Scientist: The target is bis(5'-nucleosyl)-tetraphosphatase [asymmetrical] from unclassified Candidatus Peregrinibacteria: MAREHSAGIIVFRRVRDKQLYLILHYQAGHWGFPKGHIEFEETDKEAATREVAEETGIYSIDIDDNFHEELKYMFTDGDHKILKTVTFFLGETNQEEVTLSKEHKDYKWLPFNFAYKTVTFESTKELLRKADDYLNSQSDGNL

The starting binder is a nanobody, numbered sequentially rather than by an antibody scheme: EVQLVESGGGVVQPGGSLRLSCVASRINPGEVFIAWYRQTPGNQRDWLATILKGNYIEYADSVKGRFTVSRDNAKNTVYLQMNSLRPEDTALYYCRDLETEYWGQGTLVTVSS

Colleague: All structures and binding changes here are computed predictions, not laboratory measurements.

Scientist: Binder T100 rests against target Y73 and F75, and binder E101 forms a salt bridge with target K35. Does T100→W + E101→Y leave binding unchanged?

Colleague: No, predicted binding drops sharply, so the starting design remains the parent sequence. W100 touches target Y73 and S123 but not F75. Y101 still meets target K35 without pairing with its charge, a likely cost, though the bulky tryptophan may contribute.

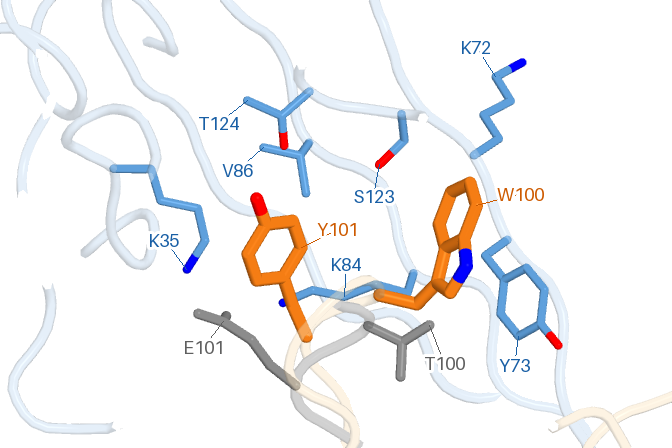
T100→W + E101→Y near target K35, Y73 and S123, with old side chains gray, new ones orange and target residues blue. Each close-up shows one of several predicted models, with close polar atoms joined by dashes; the text goes by what most predictions agree on, which may be fewer bonds.

Scientist: Binder L52 touches target G29. Does L52→R + E101→K, which also changes the partner of target K35, reduce binding?

Colleague: Yes, predicted binding is far weaker, and neither new residue can be placed reliably. Lysine probably repels target K35, but the arginine's effect cannot be separated out.

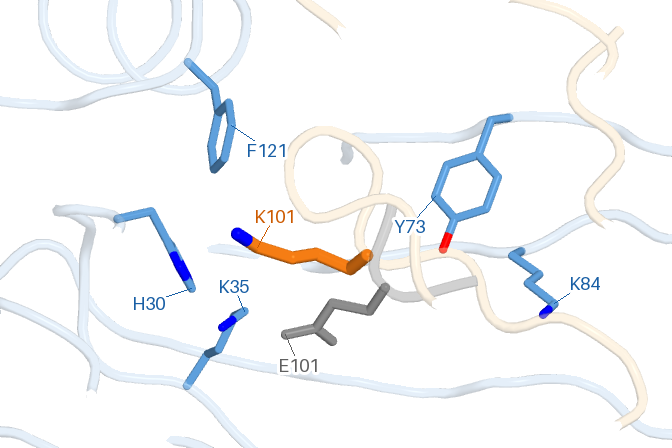
E101→K near target K35, Y73 and K84.

Scientist: Binder L98 contacts target A28 and H30, and binder Y102 contacts target F75 and I82. With L98→H + Y102→F, would the complex be more or less stable?

Colleague: Less stable, as modelled. H98 adds target F121 and a hydrogen bond to H30, while F102 adds target Y73, M74 and K84. However, binder T50 stops packing against target A28, and binder T100 leaves target F75. Those losses, or burying a polar histidine, may outweigh the gains.

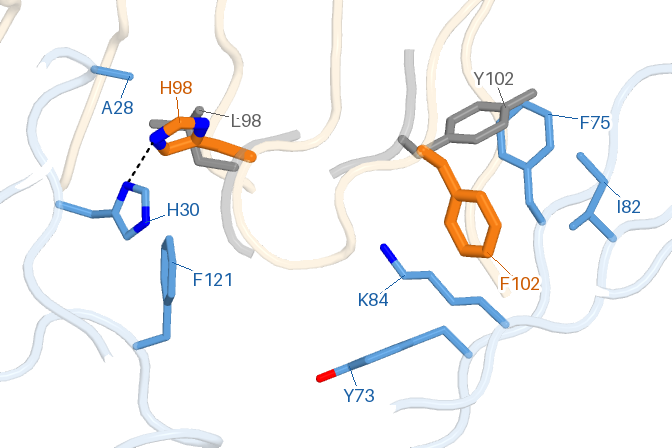
L98→H + Y102→F near target A28, H30, F75 and I82.

Scientist: Is binding preserved, improved or reduced following E101→F + Y102→W, at the positions facing target K35, F75 and I82?

Colleague: Greatly reduced, in the prediction. F101 lies against target K35 with no salt bridge, and W102 touches target E4 and I82 but not F75. Every trial replacing E101 has fared badly, suggesting that its charge matters, although none changes it alone.

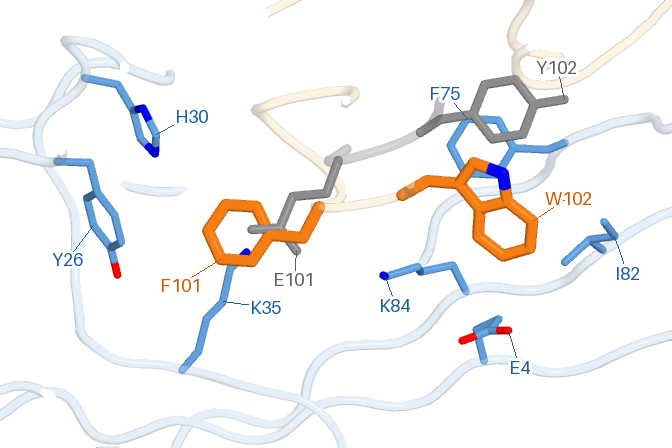
E101→F + Y102→W near target E4, K35, F75 and I82.

Scientist: Binder F33 in CDR1 touches target T120 and F121, while L52 in CDR2 touches target G29. Does F33→Q + L52→F leave binding unchanged?

Colleague: No, predicted binding goes up, and this becomes the parent sequence. Q33 keeps only target F121, while F52 spans target G29, H30 and T120. The ring plausibly covers that patch better than leucine, perhaps using room freed at position 33.

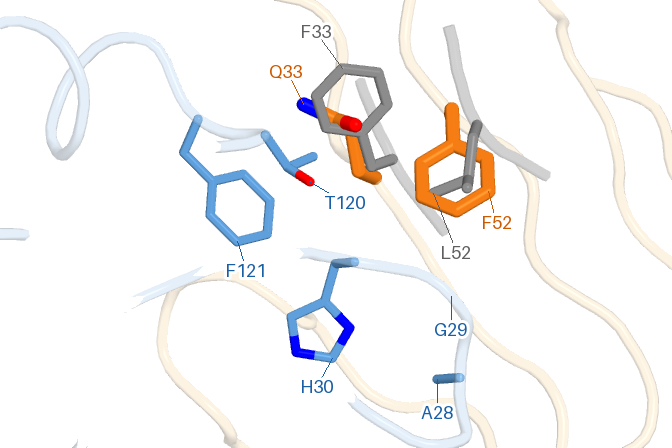
F33→Q + L52→F near target G29, H30, T120 and F121.

Scientist: Binder I27 now touches target M74 and F75, with a backbone hydrogen bond to M74. Binder Y102 meets target E4, F75 and K84. Does I27→G + Y102→R reduce binding?

Colleague: No, predicted binding roughly holds, and the parent sequence stays. G27 makes no lasting contact, while R102 keeps target F75 and forms a salt bridge with E4. The gain may offset the loss.

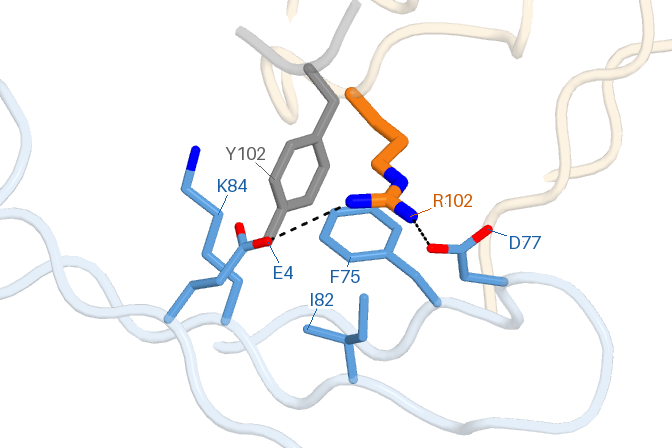
Y102→R near target E4, F75 and K84.

Scientist: Binder R26 lies against target Y73 and F75, and binder Q33 against target F121. Would R26→Y + Q33→W make the complex more or less stable?

Colleague: Much less stable, by prediction. Y26 has no persistent contact. W33 reaches target H30, T120 and F121, while binder F52 loses the first two. Tryptophan may crowd that ring out, and losing the arginine's contacts could also hurt.

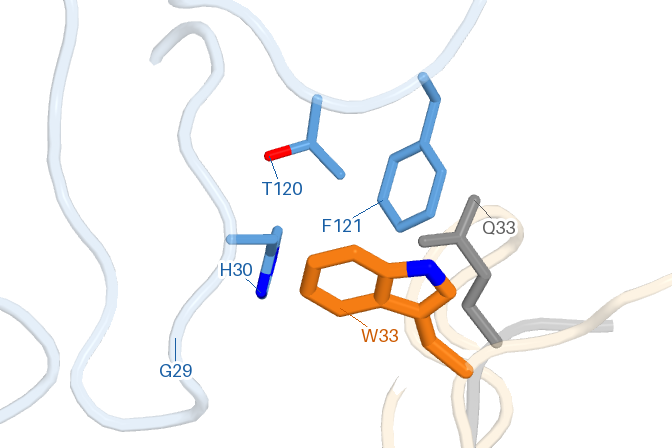
Q33→W near target H30, T120 and F121.

Scientist: Binder N28 has no regular partner, whereas Q33 meets target F121. Is binding preserved, improved or reduced following N28→F + Q33→N?

Colleague: About preserved, as computed, and neither substitution is kept. F28 finds no partner either, and N33 still touches target F121, so a shorter amide seems sufficient.

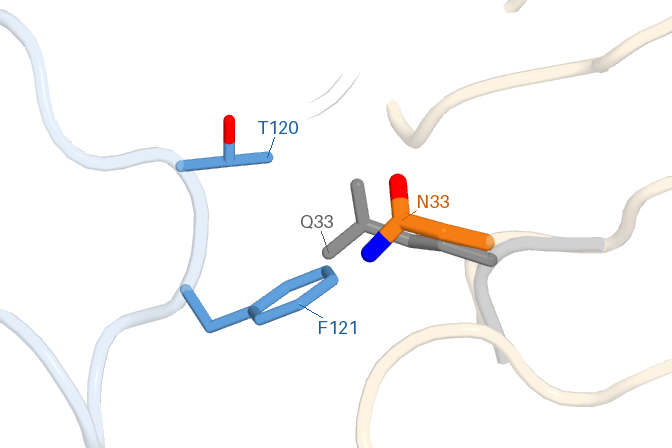
Q33→N near target T120 and F121.

Scientist: Binder T50 hydrogen-bonds to the backbone of target A28, and Y102 sits by target E4, F75 and K84. Does T50→W + Y102→Q leave binding unchanged?

Colleague: No, predicted binding falls steeply. The new arrangement is too uncertain to read contacts from. Tryptophan lacks threonine's hydroxyl and may be too large, though the glutamine could share the blame.

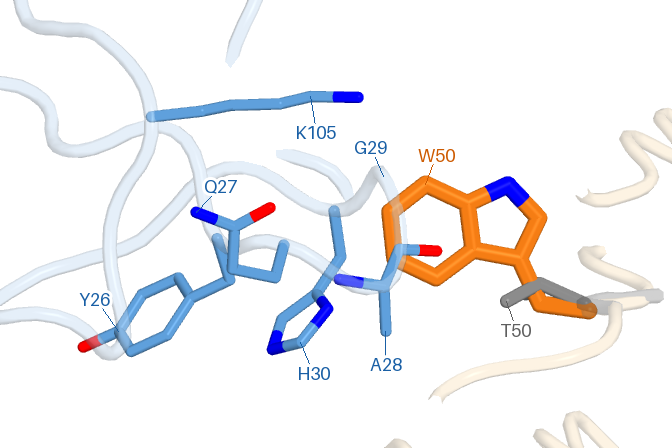
T50→W overlaid on the parent sequence's pose, near target Q27, A28 and G29.

Scientist: Binder L98 now contacts target A28, H30 and F121. Does T50→M + L98→Y, which also changes the hydrogen-bond partner of target A28, reduce binding?

Colleague: Yes, the predicted loss is large, with no dependable placement of either residue. Methionine cannot supply the hydroxyl bond, and tyrosine may overfill leucine's space.

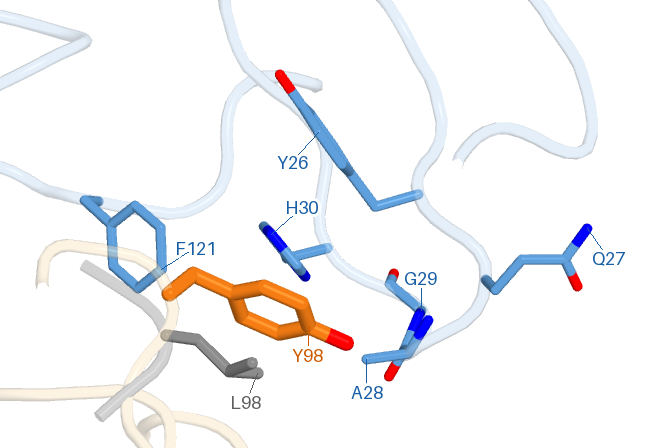
L98→Y overlaid on the parent sequence's pose, near target A28, H30 and F121.

Scientist: Binder Q33 touches target F121, while Y56 in CDR2 has no consistent contact. With Q33→H + Y56→R, would the complex be more or less stable?

Colleague: More stable, as modelled, so this becomes the parent sequence. H33 keeps target F121, R56 only grazes target G29, and binder I27 stops packing against target M74. These contacts do not explain the gain.

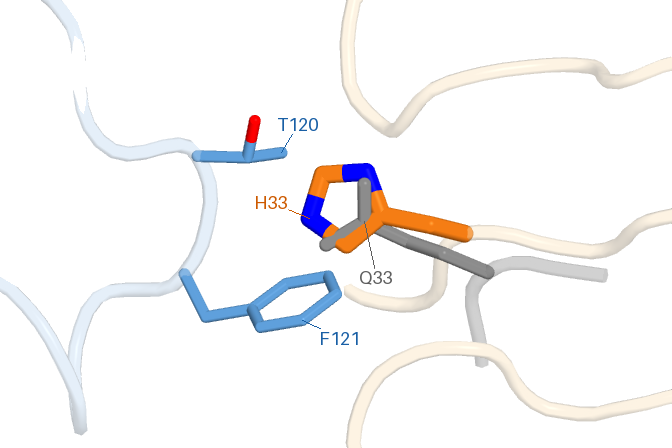
Q33→H near target T120 and F121.

Scientist: Binder F52 covers target G29, H30 and T120, and L98 covers target A28, H30 and F121. Is binding preserved, improved or reduced following F52→E + L98→T?

Colleague: Strongly reduced, in the prediction, and the new contacts are unresolved. Swapping hydrophobic side chains for a charged one and a small polar one probably undoes the packing around target H30.

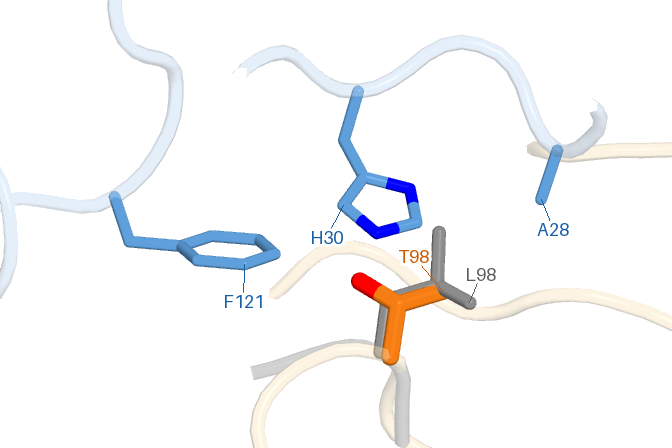
L98→T overlaid on the parent sequence's pose, near target A28, H30 and F121.

Scientist: Binder T50 and L98 both meet target A28, through a hydrogen bond and packing respectively. Does T50→V + L98→Y leave binding unchanged?

Colleague: No, predicted binding is far lower, with no trustworthy pose. Valine has threonine's shape without its hydroxyl. Still, L98→Y appears in an earlier large loss, so it could be responsible by itself.

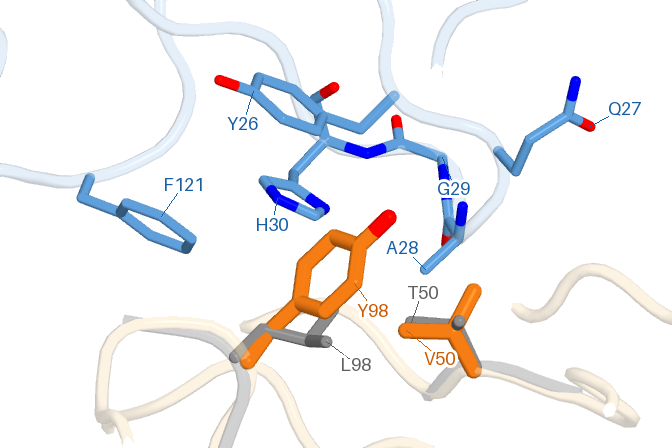
T50→V + L98→Y overlaid on the parent sequence's pose, near target A28, H30 and F121.

Scientist: Binder Y102 now touches target F75 and hydrogen-bonds to the backbone of T76, as binder T50 does to target A28. Does T50→S + Y102→N reduce binding?

Colleague: No, predicted binding is about the same, and the parent sequence stays. S50 keeps the bond to target A28, supporting a role for the hydroxyl. N102 retains target F75, though binder V2 and T100 lose it. Binder R56 gains a hydrogen bond to the backbone of target G29, perhaps compensating.

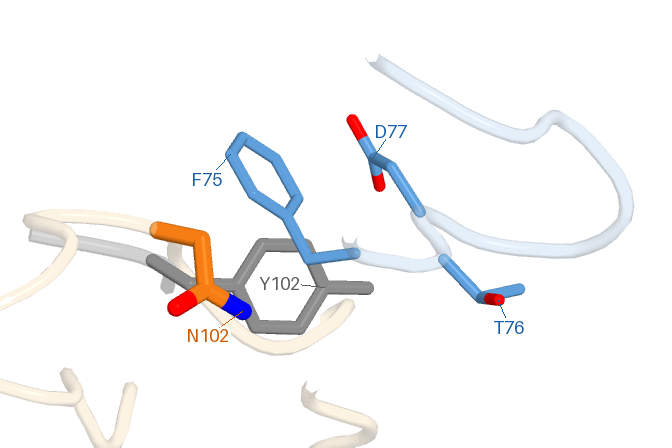
Y102→N near target F75, T76 and D77.

Scientist: With binder L98 against target A28, H30 and F121, and Y102 against target F75 and T76, would L98→K + Y102→H make the complex more or less stable?

Colleague: Far less stable, as computed, and neither side chain has a clear position. Burying lysine's charge where leucine sat is a plausible cause, although the histidine is not tested alone.

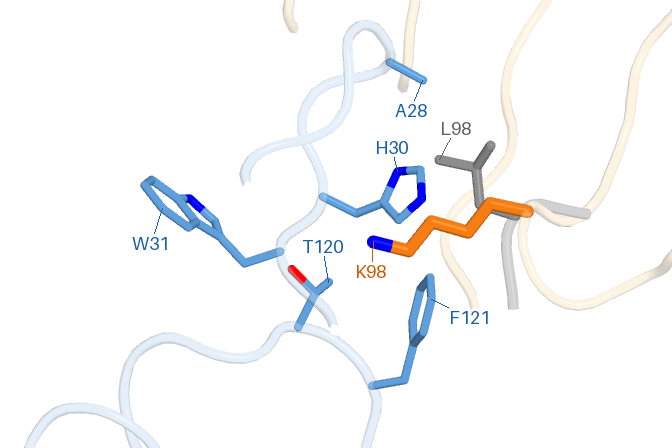
L98→K overlaid on the parent sequence's pose, near target A28, H30 and F121.

Scientist: Which design is best overall?

Colleague: The one carrying F33→H + L52→F + Y56→R, predicted to bind far better than the start, with a confidently modelled interface: EVQLVESGGGVVQPGGSLRLSCVASRINPGEVHIAWYRQTPGNQRDWLATIFKGNRIEYADSVKGRFTVSRDNAKNTVYLQMNSLRPEDTALYYCRDLETEYWGQGTLVTVSS

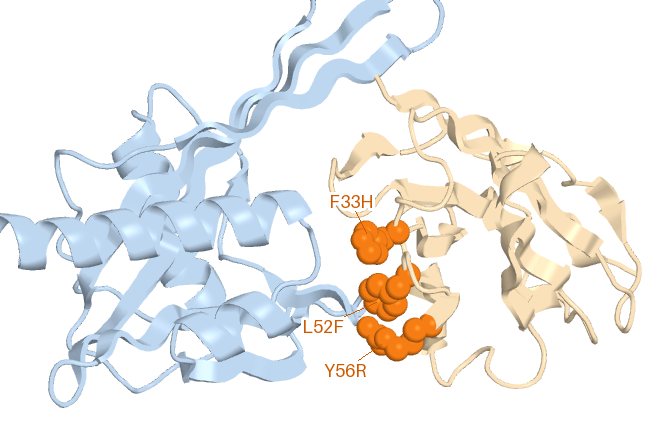
The whole final complex, with the target pale blue, the binder pale orange and side chains that differ from the start as orange spheres.

Scientist: What does this target want from a binder?

Colleague: The predictions favor hydrophobic cover around target H30, from binder F52 and L98. They also favor a small hydroxyl side chain at binder position 50 for the backbone of target A28, and glutamate at 101 to pair with target K35 and K84.

Binder position 33 accommodates histidine, glutamine or asparagine against target F121. Position 102 accommodates tyrosine, arginine or asparagine beside target F75. In the final model, binder E99 and T100 also pack against target Y73, binder E58 pairs with target K105, and binder V2 makes backbone hydrogen bonds with target M74 and T76.

The predictions argue against replacing binder L98 or E101, removing the hydroxyl at 50, or putting a charge at 52 or tryptophan at 33. Because every trial pairs substitutions, each single-position preference remains an inference.